The target was ubiquitin conjugating enzyme E2 A.

Target sequence: MLQLETVQPRTRVGIERTFKLTIEFTEEYPNKPPTVRFVSKMFHPNVYADGSICLDILQNRWSPTYDVSSILTSIQSLLDEPNPNSPANSQAAQLYQENKREYEKRVSAIVEQSWRDC

Starting minibinder: QKYRVLDELREFTRRIRENKLRAKMTLELQIQPDGSLEVKAEVEILAKDEDGGGWKRRYFTITLKFPR

All structures and binding outcomes here were computed predictions, not experimental measurements.

The first candidate changed binder leucine 29 to isoleucine, isoleucine 31 to valine, proline 33 to lysine and phenylalanine 66 to isoleucine. Leu29 and Ile31 had made backbone hydrogen bonds with target Phe19 and Arg17, while Pro33 touched target Glu16 and Phe66 target Leu4. Carrying these mutations, the binder was predicted to attach more firmly, and all four were kept.

Ile29 now also packed against target Phe19 and Leu21, and Val31 against target Arg17 and Phe19. Val31 and Lys33 added backbone bonds to target Glu16 and Gly14, and Ile66 met Ser69 and Leu72 on a target helix. Longer strand pairing and closer packing probably helped, though no single mutation could be credited.

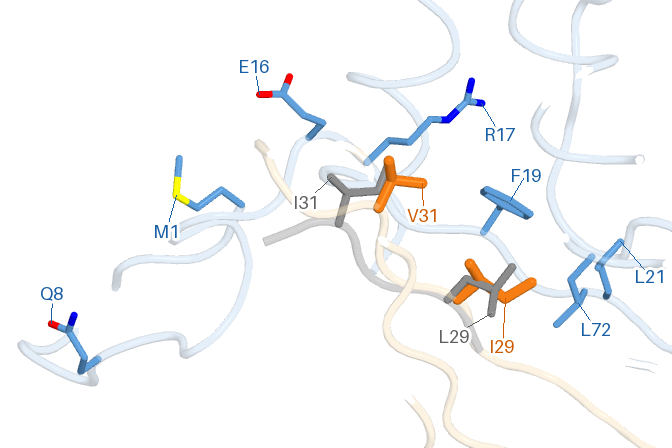
Isoleucine 31 to valine and leucine 29 to isoleucine, old side chains gray and new orange, with target Arg17, Phe19 and Leu21 in blue. In every panel, a dashed line is a polar contact in that particular model; a bond that most other predictions lack is treated as absent in the text.

Next came leucine 37 to arginine, on the binder's second strand, where leucine had rested against target Gln76. For this variant, the modelled interface bound worse, so leucine stayed. Arginine only grazed target Gln76 and Asp80, and binder Gly35 lost its hydrogen bond to that glutamine. Packing had apparently been surrendered without a salt bridge in return.

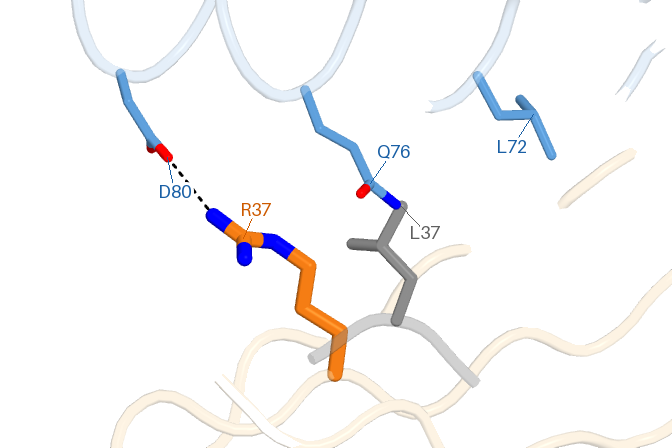
Leucine 37 to arginine, with target Leu72, Gln76 and Asp80.

Leucine 64 to phenylalanine altered a third-strand binder residue with no lasting target contact. The outcome was a predicted gain in binding, and the mutation was carried forward. The larger ring reached target Leu72, plausibly extending the hydrophobic cover over that helix.

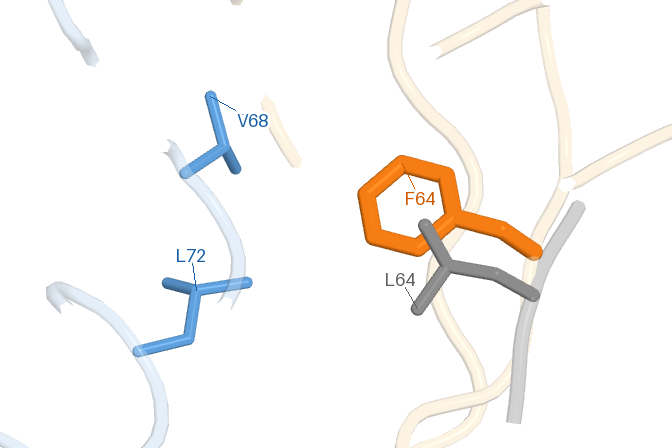
Leucine 64 to phenylalanine, with target Val68 and Leu72.

In the binder's helix, isoleucine 16 to valine shortened a side chain lying against target Phe25 and Tyr29. With valine, the binder was expected to attach about as firmly, and isoleucine remained. Valine reached both rings, suggesting that the extra carbon was dispensable.

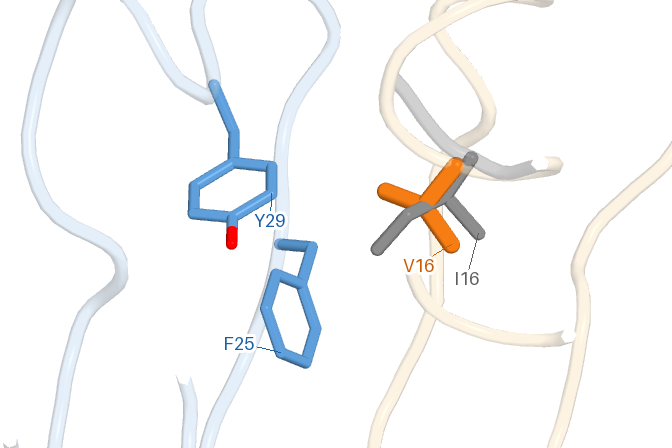
Isoleucine 16 to valine, with target Phe25 and Tyr29.

Phenylalanine 60 to tyrosine added a hydroxyl on the binder's third strand, at a position without steady target contact. The computed interface bound better, making this the best design so far. Tyrosine made no steady contact either, so the contacts did not explain the gain.

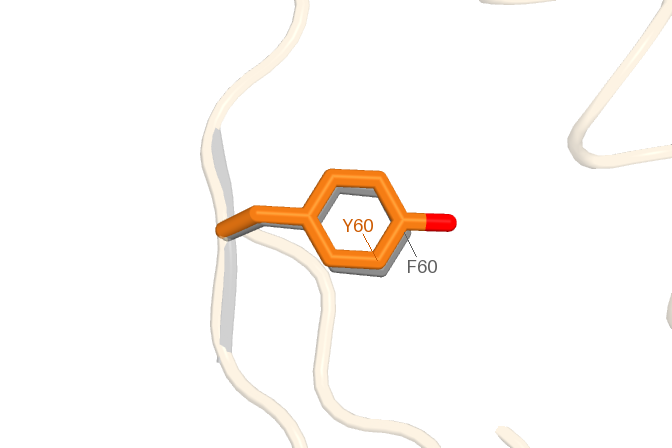
Phenylalanine 60 to tyrosine, with no target residue close enough to draw.

Another candidate combined isoleucine 16 to glutamate, valine 31 to tyrosine, glutamine 32 to threonine and isoleucine 66 to tyrosine. On the target, the old residues had respectively touched Phe25 and Tyr29, paired with Glu16 and Arg17, brushed the stretch around Ile15, and met Ser69 and Leu72. The result was a large predicted loss of binding, and the set was dropped.

Binder Glu16, Thr32 and Tyr66 held no steady contacts, while Tyr31 touched target Phe19 and Gln76 but lost the backbone bonds. Charge on an aromatic patch and bulk in snug sites could both have contributed.

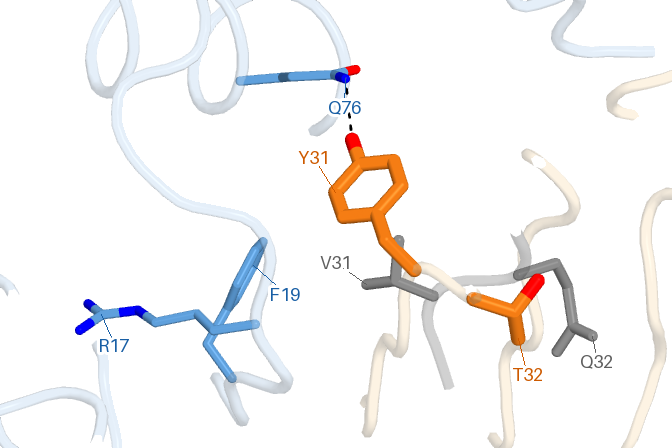
Valine 31 to tyrosine and glutamine 32 to threonine near target Arg17, Phe19 and Gln76, with the old binder overlaid on the new pose.

Tyrosine 59 to phenylalanine removed a hydroxyl from a third-strand binder residue lacking stable target contact. The binder was predicted to attach with much the same firmness, and tyrosine stayed. Phenylalanine did not engage the target either, which probably explained the indifference.

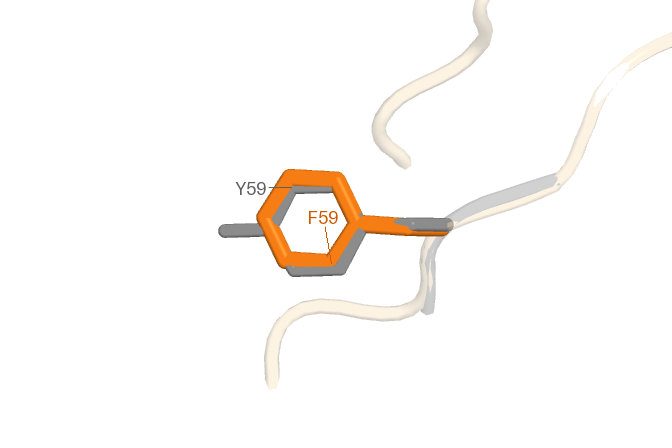
Tyrosine 59 to phenylalanine, with no target residue within drawing range.

On the binder's first strand, glutamate 28 to aspartate shortened a residue that both packed and formed a salt bridge with target Lys20. The modelled interface bound about the same, so glutamate remained. Aspartate lost the packing but kept the bridge, suggesting that the packing added little.

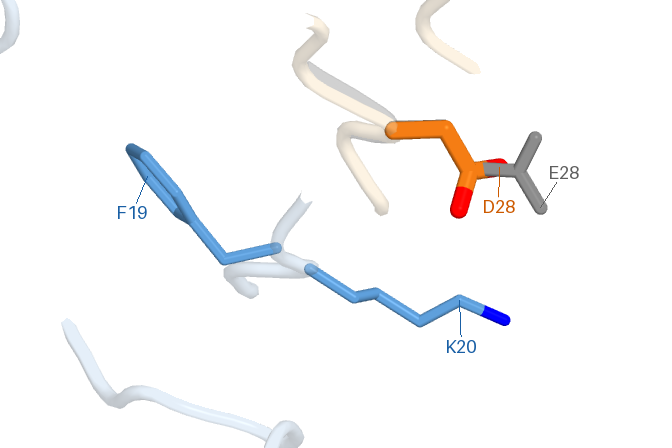
Glutamate 28 to aspartate, with target Phe19 and Lys20.

Further along, glutamine 30 to aspartate replaced a side chain lying on target Ile15 and Thr18. The outcome was no real change in predicted binding, and the mutation was left behind. Aspartate still touched target Ile15 and hydrogen-bonded to Thr18, but binder Ile66 slipped off target Leu72, perhaps cancelling any benefit.

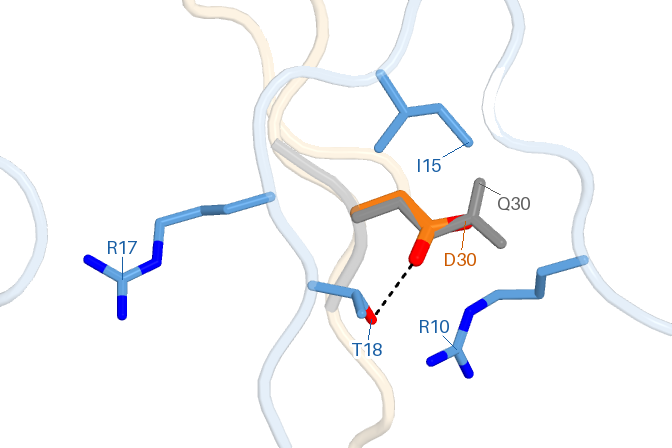
Glutamine 30 to aspartate, with target Ile15 and Thr18.

Isoleucine 16 to phenylalanine enlarged the helix residue facing target Phe25 and Tyr29. Carrying it, the binder was expected to hold about equally firmly, and isoleucine stayed. Phenylalanine kept both partners, so this site seemed to accept hydrophobic side chains of several sizes.

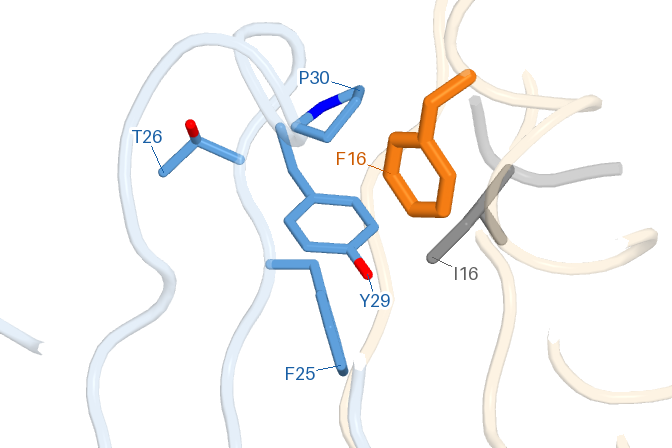
Isoleucine 16 to phenylalanine, with target Phe25 and Tyr29.

The next candidate changed leucine 9 to serine, phenylalanine 12 to isoleucine, alanine 23 to proline and lysine 33 to phenylalanine. Binder Leu9 had touched target Val68, Phe12 and Ala23 target Phe25, and Lys33 target Gly14 and Glu16. For this variant, the computed interface bound far worse, and nothing was kept.

Ser9 and Ile12 only skimmed the target, whereas Pro23 and Phe33 preserved their contacts, the latter adding target Ile15. Weaker hydrophobic packing by the binder's helix was a likely cause, though not an isolated one.

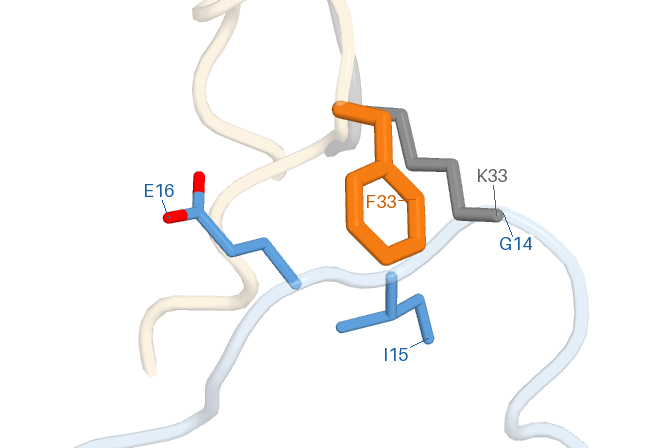
Lysine 33 to phenylalanine, with target Gly14, Ile15 and Glu16.

Isoleucine 29 to arginine changed a first-strand residue that paired with target Phe19 and nestled against it and Leu21. This brought a large predicted loss of binding and was discarded. No reliable bound arrangement emerged, so new contacts could not be read. Presumably the long, charged side chain suited that hydrophobic patch poorly.

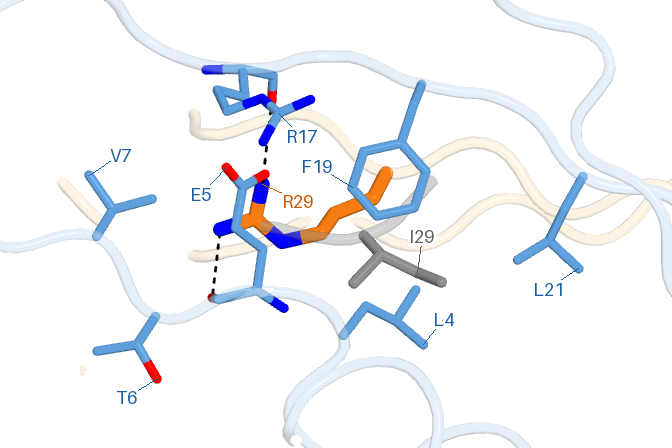
Isoleucine 29 to arginine, with target Arg17, Phe19 and Leu21.

Then came phenylalanine 12 to leucine, arginine 17 to leucine, alanine 23 to leucine and lysine 24 to proline. Binder Phe12 and Ala23 had contacted target Phe25, Arg17 had lain on target Tyr29 and Pro30, and Lys24 had salt-bridged target Glu24. With these mutations, the binder was predicted to attach far less firmly, and none was retained.

Leu12 and Leu23 lost steady contact, including the backbone bond to target Phe25. Leu17 touched target Phe25 and Tyr29, while Pro24 met target Glu24 without a bridge. This end of the strand pairing had probably loosened, but the blame could not be divided.

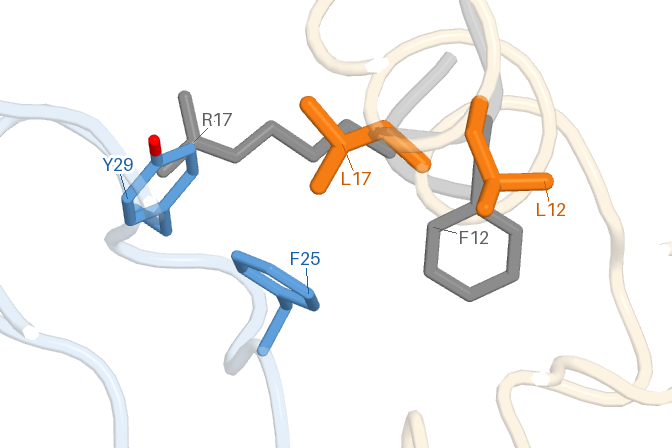
Arginine 17 to leucine and phenylalanine 12 to leucine near target Phe25 and Tyr29, with the old binder overlaid on the new pose.

Another candidate joined threonine 13 to aspartate, isoleucine 16 to leucine, arginine 22 to glutamate and lysine 33 to glutamate. On the target, the old residues had respectively grazed Tyr29 and Asp67, covered Phe25 and Tyr29, salt-bridged Glu27, and bonded to Gly14. The modelled interface bound essentially no differently, and the best design so far stood.

Leu16 kept both aromatic partners, but Asp13 and Glu22 sat near like charges on target Asp67 and Glu27, and Glu33 lost the backbone bond. New hydrogen bonds from binder Asp13 and Arg17 to target Tyr29 may have compensated.

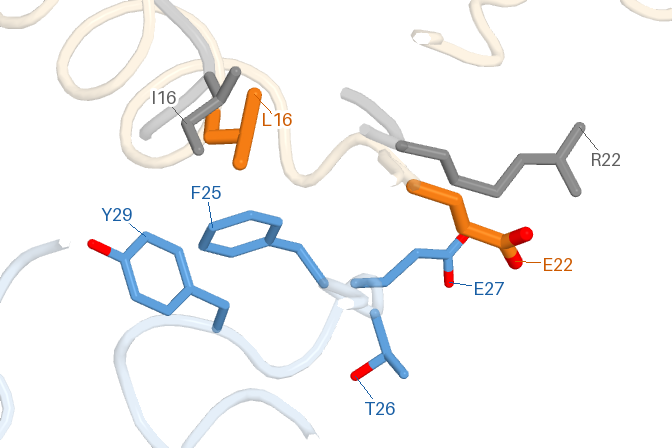
Arginine 22 to glutamate and isoleucine 16 to leucine, with target Phe25, Glu27 and Tyr29.

Glycine 35 to serine added a side chain where the binder's backbone hydrogen-bonded to target Gln76. The outcome was no real change in computed binding, so glycine remained. Serine kept the bond, which apparently did not require glycine.

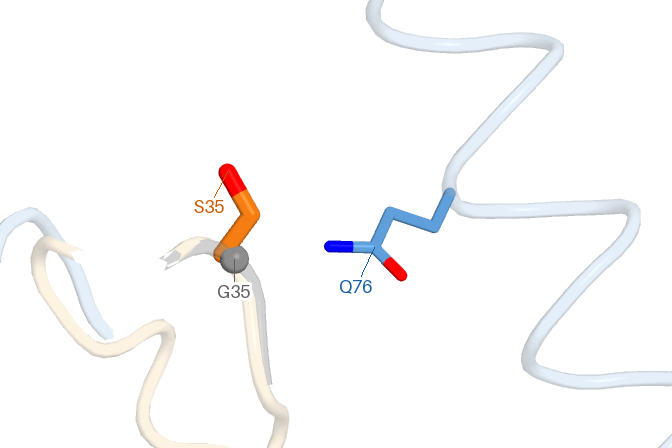
Glycine 35 to serine, with target Gln76.

Leucine 27 to aspartate altered the middle of the binder's first strand, where leucine paired with target Leu21 and packed among Leu21, Ile23 and Leu72. Carrying aspartate, the binder was predicted to attach less firmly, and leucine stayed. The binder took a different pose, with Asp27 making no steady contact, probably because burying a charge in the original site was costly.

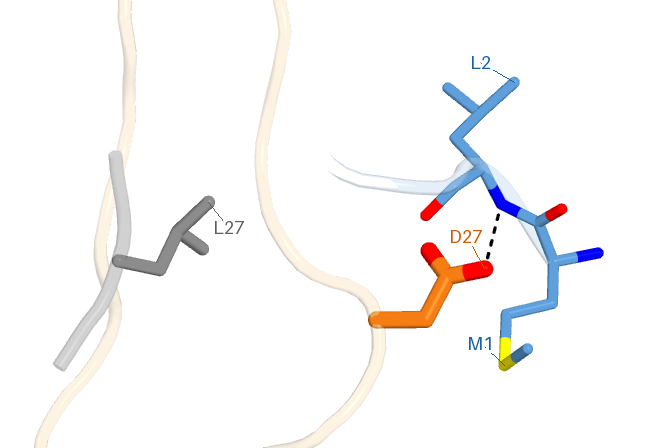
Leucine 27 to aspartate near target Met1 and Leu2, with the old binder overlaid on the new pose.

The best design overall carried Ile29, Val31, Lys33, Tyr60, Phe64 and Ile66. It was predicted to bind far better than the start, through a confidently modelled interface.

Final sequence: QKYRVLDELREFTRRIRENKLRAKMTLEIQVQKDGSLEVKAEVEILAKDEDGGGWKRRYYTITFKIPR

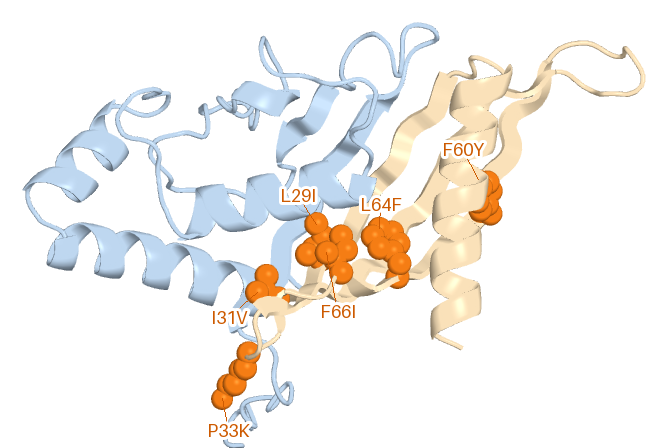
The final complex, with the target pale blue, the binder pale orange and side chains differing from the start as orange spheres.

The predictions favored a binder strand, spanning positions 23 to 31, paired along the target's strand. It worked best with a small alanine at 23 and aliphatic residues at 27, 29 and 31 against target Phe19, Leu21 and Ile23. They also favored hydrophobic helix residues at binder 9, 12 and 16 over target Val68, Phe25 and Tyr29, with latitude in size at 16. Binder Phe64 and Ile66 covered target Leu72, Leu37 suited target Gln76, and Tyr60 helped for reasons unseen. Polar binder positions 28 and 30 tolerated aspartate. The changes to avoid were charge at 27 or 29, arginine at 37 and, judging only from combined mutations, polar residues at 9 or 16 and bulky ones at 23 or 31.